Nanobody design against an EthD domain-containing protein

Target, an EthD domain-containing protein from Alphaproteobacteria: MWSHLELSYFRDIVPADAIHELVVKQQPAETQLLRAEILLTTPSAFILPRNWQGSTDRPERQASLEYIEVQSPYLGEYRDIMRKFIGPAAAKLVEANKIGTFRTMETAAVLYRDPALKINWNQIHLCEVNADGFNGFGQEFDAALREVSPDGGFAAVFAGLDRMRMIPRWTFNDPVVEADTAVGREGTAEPRAESGPDRSRGGSA

Starting nanobody, numbered sequentially along the chain: QVQLQESGGGLVQAGGSLRLSCAVSGIFVRHASMYWYRQAPGKQRELVAIITSSGIRWYADSAKGRFTISRDNTKNTVYLQMDNLKPEDTAVYYCNATRNGDVYWGQGTQVTVSS

The two are predicted to dock like this:
């Protein structure tokens, strides 16, 4: 089953029922909407390069999408790990041009879910990598994590994450389409809401 | 019921190769991080390699460049290819699956590297 992710960035809060109406009614005939949701960026773990203009003109870049289910009691701790360790380490890799972007997002509201969708998630991690994909990435990320916290390299951090979550779906090279509703996001790393019809979407199983 | 079964160990001369397998039932390996550990006699168990559910690989310094972790999601099996083996690689090797705080261990497979 082929799938893609559409991301729309908003500057202001928009009522969920208005977004749901537009998303459900606006489906192209040749696609099946599996899920639409409102996502919030994770502070300090939504990393864009300084001169980022959107992903529309980077055809050689590959995208890794992780749809993650974090157990509810651990959501706060998960955010802390993203904020304190994963985000700062990813920022080092973006700055060094080892990866293109690293964006973590948490589900704030599910607006639509196809009844046939068998998996659930409450986090989406999007990592845009160079043509080699994740080749060598684990070791580079390990080095970056150790710079952030000498005792918290890849093995220690991921053991902690795996205690709190599972990843029911991971895709690589699925298309990611972004609505450019906030031109001039000069590396602020925060989405700006605007009145686009498609505010957010989930991927397929 | 989740079960992990290692196989592929044995006796090999230094410089040789072995491929360990970890067959998993009861969970899908694509939903878990899979780990290889080893424990030599009289030593603490040490982590050797990781493959995350999204396919990111990591290796301990002792394994880097010689060992390769991989998985086959259709066979629900994780592998550890070990090349250029040294006597200090002699240990019982265990696979581990961690998902949602649940931790599962295999019973181990012996690897013996003779000089």
């Amino acid at each position: 089953m082929w799938s893609h992710l559409e991301l729309s960035y908003f500057r202001d809060i928009v009522p969920a029922d208005a977004i749901h109406e537009l998303v459900v009614k606006q489906q192209p005939a040749e696609t099946q909407l599996l899920r639409a949701e409102i996502l919030l960026t994770t502070p300090s773990a939504f990393i864009l390069p300084r001169n980022w203009q959107g992903s529309t003109d980077r055809p050689e870049r590959q995208a890794s999408l992780e749809y993650i289910e974090v157990q509810s009691p651990y959501l706060g701790e998960y955010r802390d790990i993203m904020r304190k360790f994963i985000g700062p380490a990813a920022a080092k890799l973006v700055e060094a041009n080892k990866i293109g972007t690293f964006r973590t997002m948490e589900t704030a509201a599910v607006l639509y879910r196809d009844p046939a969708l068998k998996i659930n998630w409450n986090q989406i991690h999007l990592c845009e990598v160079n043509a080699d994909g994740f080749n060598g990435f684990g070791q580079e990320f390990d080095a970056a994590l150790r710079e952030v916290s000498p005792d918290g390299g890849f093995a220690a951090v991921f053991a902690g994450l795996d205690r709190m979550r599972m990843i029911p779906r991971w895709t690589f090279n699925d298309p990611v389409v972004e609505a450019d509703t906030a031109v001039g996001r000069e590396g602020t790393a925060e989405p700006r809401a605007e009145s686009g019809p498609d505010r957010s979407r989930g991927g397929s199983a | 019921q989740v079960q992990l079964q290692e196989s592929g160990g044995g006796l090999v001369q230094a410089g040789g190769s072995l491929r360990l397998s970890c067959a998993v039932s009861g969970i899908f390996v694509r939903h878990a991080s899979m780990y290889w550990y080893r424990q030599a006699p009289g030593k603490q168990r040490e982590l050797v390699a990781i493959i995350t559910s999204s396919g990111i690989r990591w290796y301990a310094d002792s394994a880097k460049g010689r060992f390769t972790i991989s998985r086959d999601n259709t066979k629900n099996t994780v592998y550890l290819q070990m090349d250029n083996l040294k006597p200090e690689d002699t240990a019982v090797y265990y696979c581990n699956a961690t998902r949602n705080g649940d931790v599962y261990w295999g019973q181990g497979t012996q690897v013996t590297v003779s000089s």

All structures, and all judgments of whether a change helped, hurt or preserved binding, were computed rather than measured.

The first mutant was Ser33→Leu + Ser53→Asn. In the starting nanobody, the initial reference, Ser33 (CDR1) hydrogen-bonded to target Asp162, and Ser53 (CDR2) grazed target Ile167 and Trp170. The mutant showed a large loss of predicted affinity. No reliable complex emerged, possibly because leucine cannot supply serine's hydrogen bond.

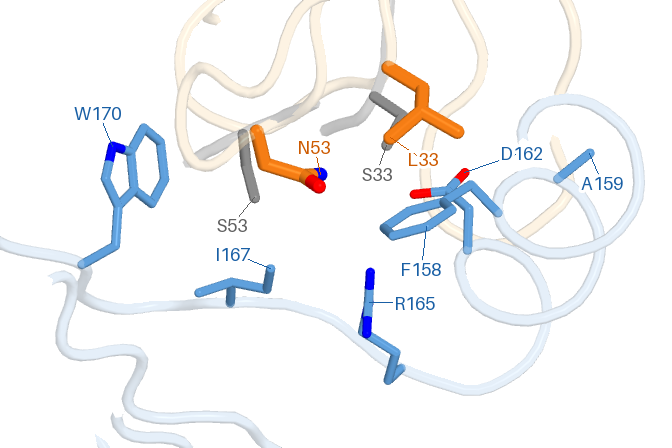
Ser33→Leu + Ser53→Asn near Asp162, Ile167 and Trp170, with old side chains gray, new ones orange and target residues blue. Throughout, dashed lines are the polar contacts of just the one model drawn; the text goes by what most predictions agree on, which may be fewer bonds.

Arg57→Pro + Trp58→Tyr altered CDR2, where Arg57 brushed target Gly138 and Gln139, and Trp58 lay against target Asp142, Phe154 and Ala155. The result was a looser predicted partner. Tyr58 exchanged Ala155 for Gln139, and Pro57 made only glancing contact. The smaller ring may have covered the surface less well, or proline may have strained the backbone.

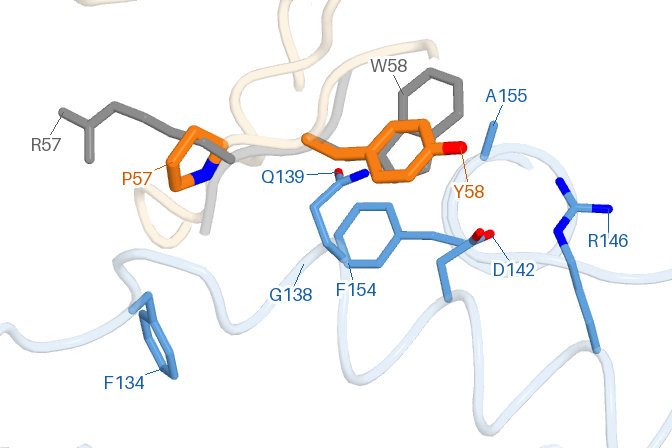
Arg57→Pro + Trp58→Tyr near target Gln139, Asp142, Phe154 and Ala155.

Tyr35→Phe + Thr98→Arg changed two neighbors of target Asp162: Tyr35 (CDR1) hydrogen-bonded to it, and Thr98 (CDR3) rested against it. Predicted binding deteriorated. Phe35, lacking the hydroxyl, lost the bond, and Arg98 only skimmed target Ala159 and Asp162. Binder Asn100 also lost a backbone bond to target Arg165, although framework Lys64 gained a hydrogen bond to target Gln139.

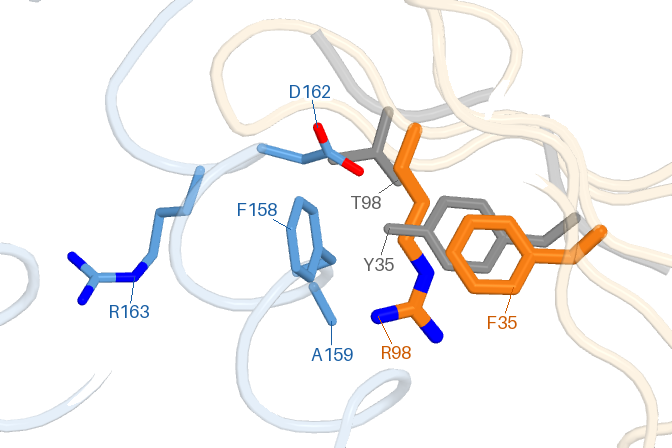
Tyr35→Phe + Thr98→Arg near target Ala159 and Asp162.

Ser54→Thr + Thr98→Arg paired the same arginine with a CDR2 substitution. Ser54 had hydrogen-bonded to target Glu66 and contacted Trp170. This mutant gained predicted affinity and became the reference. Thr54 gave up the bond but reached target Ile167, plausibly through its extra methyl group. Arg98 again made little contact, and binder His31, Arg99 and Asn100 lost interactions, so contacts explained the gain only partly. Arg98 was evidently tolerable, which cast suspicion on Phe35 in the previous mutant.

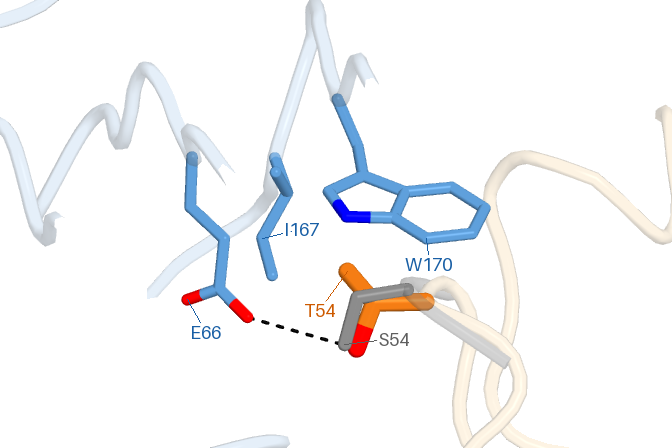
Ser54→Thr near target Glu66, Ile167 and Trp170.

Arg98→Tyr + Arg99→Thr replaced CDR3 arginines that lightly touched target Asp162 and, respectively, Ala159 and Met166. The model made this a much looser partner, with no dependable pose. Such faint contacts did not explain the drop; lost positive charge near the aspartate or a reshaped loop might have.

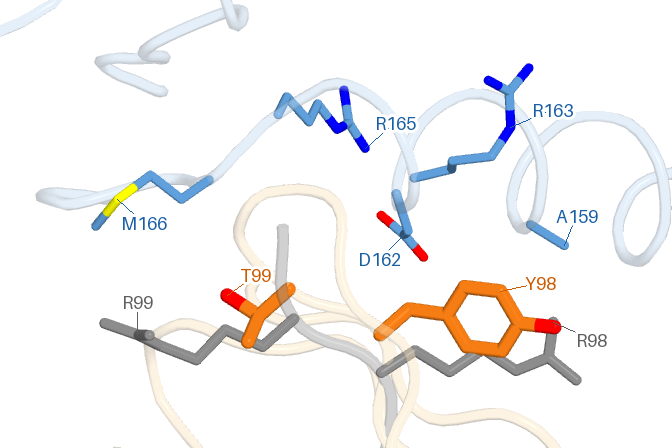
Arg98→Tyr + Arg99→Thr near target Ala159, Asp162 and Met166.

In His31→Ile + Asn100→Glu, the original His31 (CDR1) grazed target Ile167 and Pro168. Asn100 (CDR3) hydrogen-bonded to target Gln71 and the Asp162 backbone, and nestled against Arg165 and Met166. Computed binding deteriorated sharply. Glu100 lost the bonds to Gln71 and placed a negative charge near target Glu69, a likely source of repulsion. Ile31 only brushed target Met166.

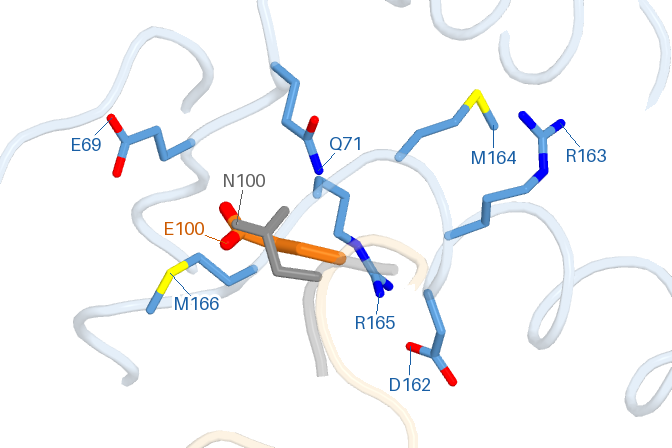
Asn100→Glu near target Glu69, Gln71, Arg165 and Met166.

Arg99→Trp + Gly101→Gln flanked Asn100. Arg99 sat at the edge of the interface, while Gly101 formed backbone-to-backbone hydrogen bonds with target Asp162 and Arg163. Predicted affinity fell below the reference. Trp99 found no stable contact, Gln101 traded the backbone bonds for contact with target Gln71, and Asn100 lost its bonds to Gln71. Glycine's flexibility and lack of a side chain may have allowed the close backbone approach.

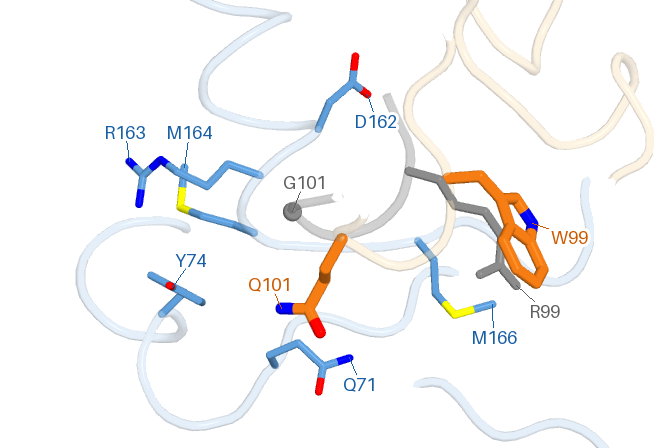
Arg99→Trp + Gly101→Gln near target Gln71, Asp162 and Arg163.

Thr54→Gln + Gly101→Arg replaced that glycine again, along with the threonine lying against target Glu66, Ile167 and Trp170. The mutant was a looser partner in the prediction. Gln54 hydrogen-bonded to Glu66 but left Ile167. Arg101 met target Tyr74, while the backbone bonds at 101 and Asn100's bonds to target Gln71 vanished again, supporting a need for glycine.

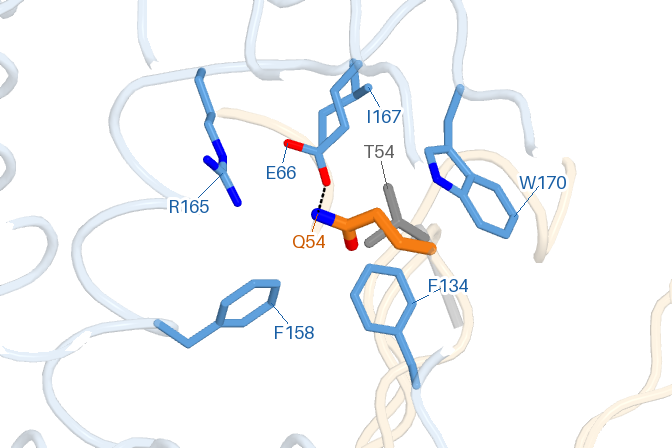
Thr54→Gln near target Glu66, Ile167 and Trp170.

Ser33→Asn + Thr54→Phe enlarged both the serine bonded to target Asp162 and the threonine beside target Trp170. Modelled binding deteriorated severely. No credible pose remained, and either larger side chain could have crowded its site.

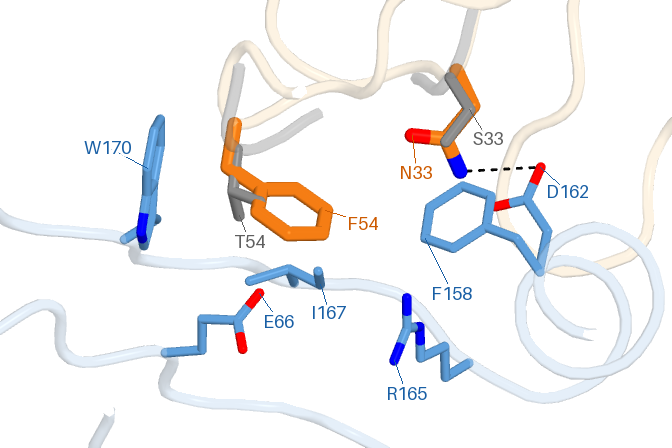
Ser33→Asn + Thr54→Phe near target Glu66, Asp162, Ile167 and Trp170.

Ser33→Thr + Ile56→Thr changed the same serine and a CDR2 isoleucine seated against target Phe134, Phe137 and Phe154. Compared with the reference, predicted affinity dropped steeply. The complex could not be modelled reliably. A smaller, polar residue would suit that aromatic cluster poorly, though branching at 33 may also have interfered despite the retained hydroxyl.

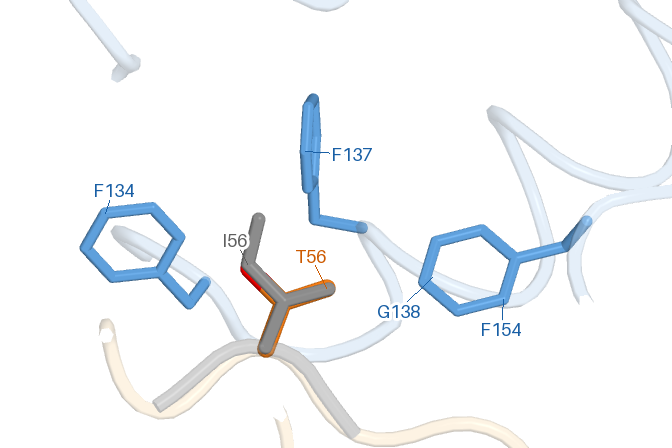
Ile56→Thr near target Phe134, Phe137 and Phe154.

Tyr35→Asn + Thr52→Leu replaced the tyrosine bonded to target Asp162 and a CDR2 threonine touching target Phe154. The predicted partnership was essentially unchanged, and the reference was kept. Asn35 made no lasting contact, but Leu52 added target Phe158 and binder Arg98 settled against target Ala159. Extra nonpolar contact may have offset the lost hydrogen bond.

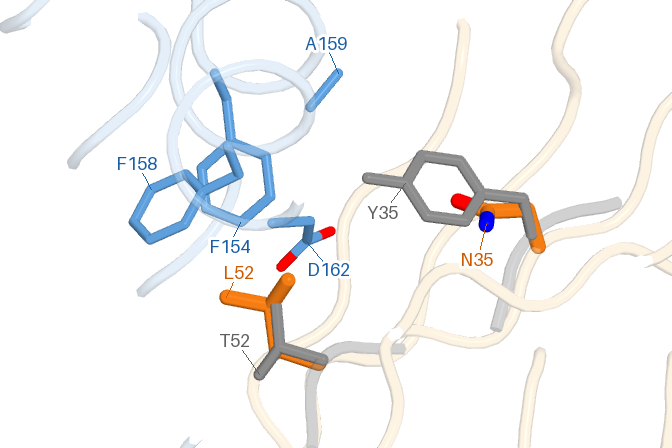
Tyr35→Asn + Thr52→Leu near target Phe154, Phe158 and Asp162.

Ser53→Arg + Asn100→Gln lengthened the serine skimming target Ile167 and Trp170 and the asparagine bonded to target Gln71. Predicted binding worsened. Arg53 gained a hydrogen bond to the Ile167 backbone, but Gln100 lost target Gln71 and Arg165, and binder Gly101 lost its bond to target Arg163. One extra methylene probably upset the fit of CDR3.

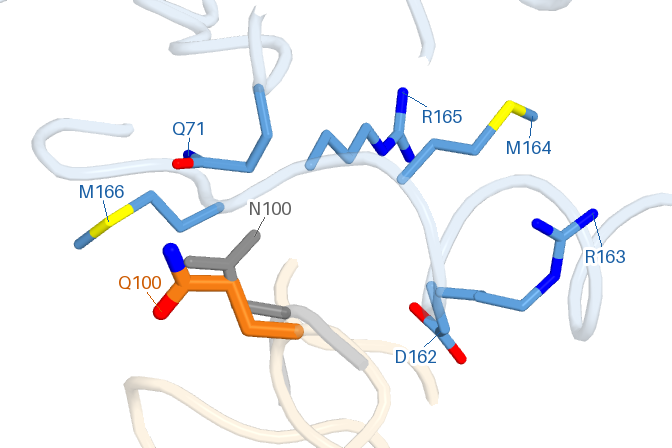
Asn100→Gln near target Gln71, Arg163, Arg165 and Met166.

His31→Leu + Thr54→Ile involved the histidine grazing target Ile167 and Pro168 and the threonine against target Glu66, Ile167 and Trp170. Computed affinity rose, and this mutant became the reference. Leu31 packed against target Met166 and Pro168, while Ile54 kept threonine's contacts and added target Phe134. Both appeared to cover hydrophobic surface better, though their contributions could not be separated.

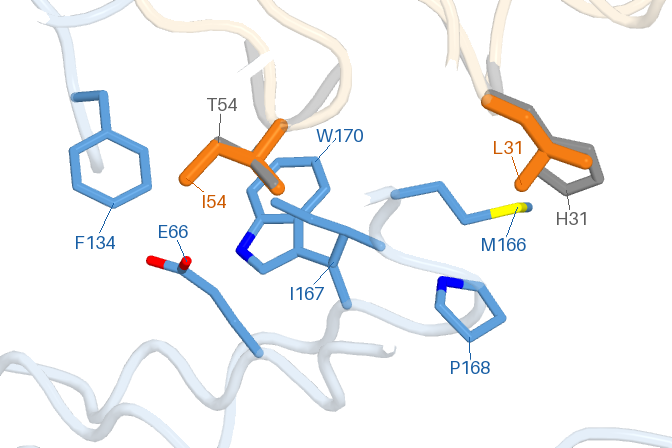
His31→Leu + Thr54→Ile near target Phe134, Met166, Ile167, Pro168 and Trp170.

Ile50→Tyr + Ile56→Trp put aromatic rings in CDR2, where Ile50 touched target Phe154 and Ala155, and Ile56 met the target's phenylalanine cluster. This gave a far looser predicted partner. No trustworthy pose was found, suggesting too little room for one or both rings.

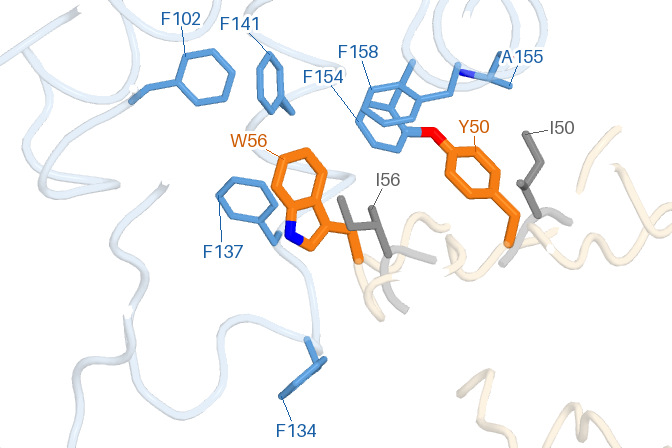
Ile50→Tyr + Ile56→Trp near target Phe134, Phe137, Phe154 and Ala155.

Tyr35→Phe + Ile54→Ser removed the hydroxyl bonded to target Asp162 and shortened the residue contacting target Glu66, Phe134, Ile167 and Trp170. Predicted binding deteriorated greatly, leaving no reliable complex. The starting nanobody had docked with Ser54, so the missing hydroxyl probably compounded any loss of packing.

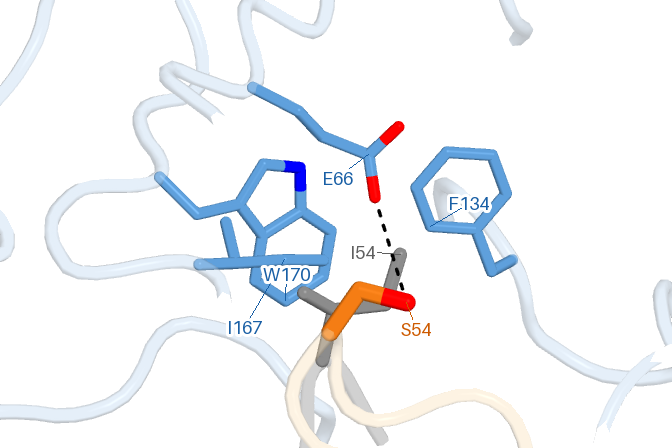
Ile54→Ser near target Glu66, Phe134, Ile167 and Trp170.

Tyr35→Phe + Ile54→Arg removed the same hydroxyl and put a positive charge in place of the isoleucine beside target Glu66. Against the reference, the predicted loss of affinity was large. Again no dependable pose formed. Arginine may have been too long and polar for the site, but the shared Phe35 prevented assigning blame.

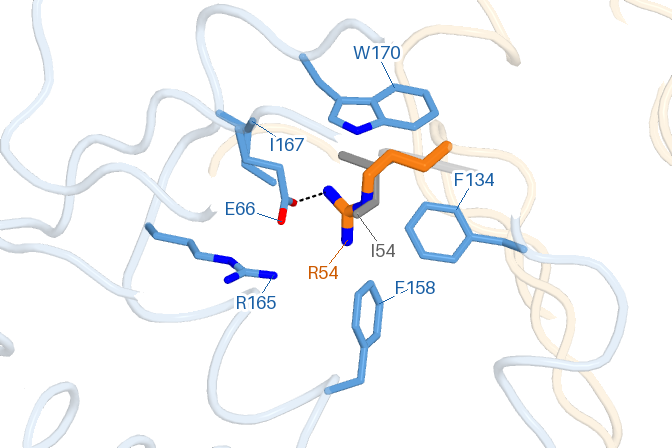
Ile54→Arg near target Glu66, Phe134, Ile167 and Trp170.

The best design overall carried His31→Leu + Ser54→Ile + Thr98→Arg. It had a confidently modelled interface and was predicted to bind far better than the starting nanobody.

Final nanobody: QVQLQESGGGLVQAGGSLRLSCAVSGIFVRLASMYWYRQAPGKQRELVAIITSIGIRWYADSAKGRFTISRDNTKNTVYLQMDNLKPEDTAVYYCNARRNGDVYWGQGTQVTVSS

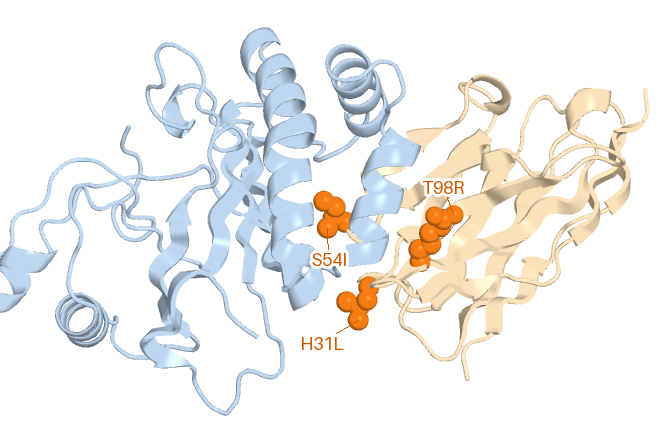
The final complex, with the target pale blue, the binder pale orange and side chains that differ from the start as orange spheres.

The predictions favored medium-sized aliphatic side chains on the target's hydrophobic surfaces: Leu31 against Met166 and Pro168, Ile54 against Phe134, Ile167 and Trp170, and Ile50 and Ile56 around Phe154. Trp58 also covered Phe154, with threonine or possibly leucine at binder position 52. The polar contacts favored Ser33 and Tyr35 as hydrogen-bond donors to target Asp162, Asn100 for target Gln71, and Gly101 for backbone pairing with target Asp162 and Arg163.

Because substitutions came in pairs, each preference remained an inference. The predictions argued against larger residues at binder position 33, phenylalanine at 35, aromatic bulk at 50, 54 or 56, long polar side chains at 54, and replacing both Arg98 and Arg99. They also disfavored any side chain at 101 and a longer one at 100, especially an acid near target Glu69.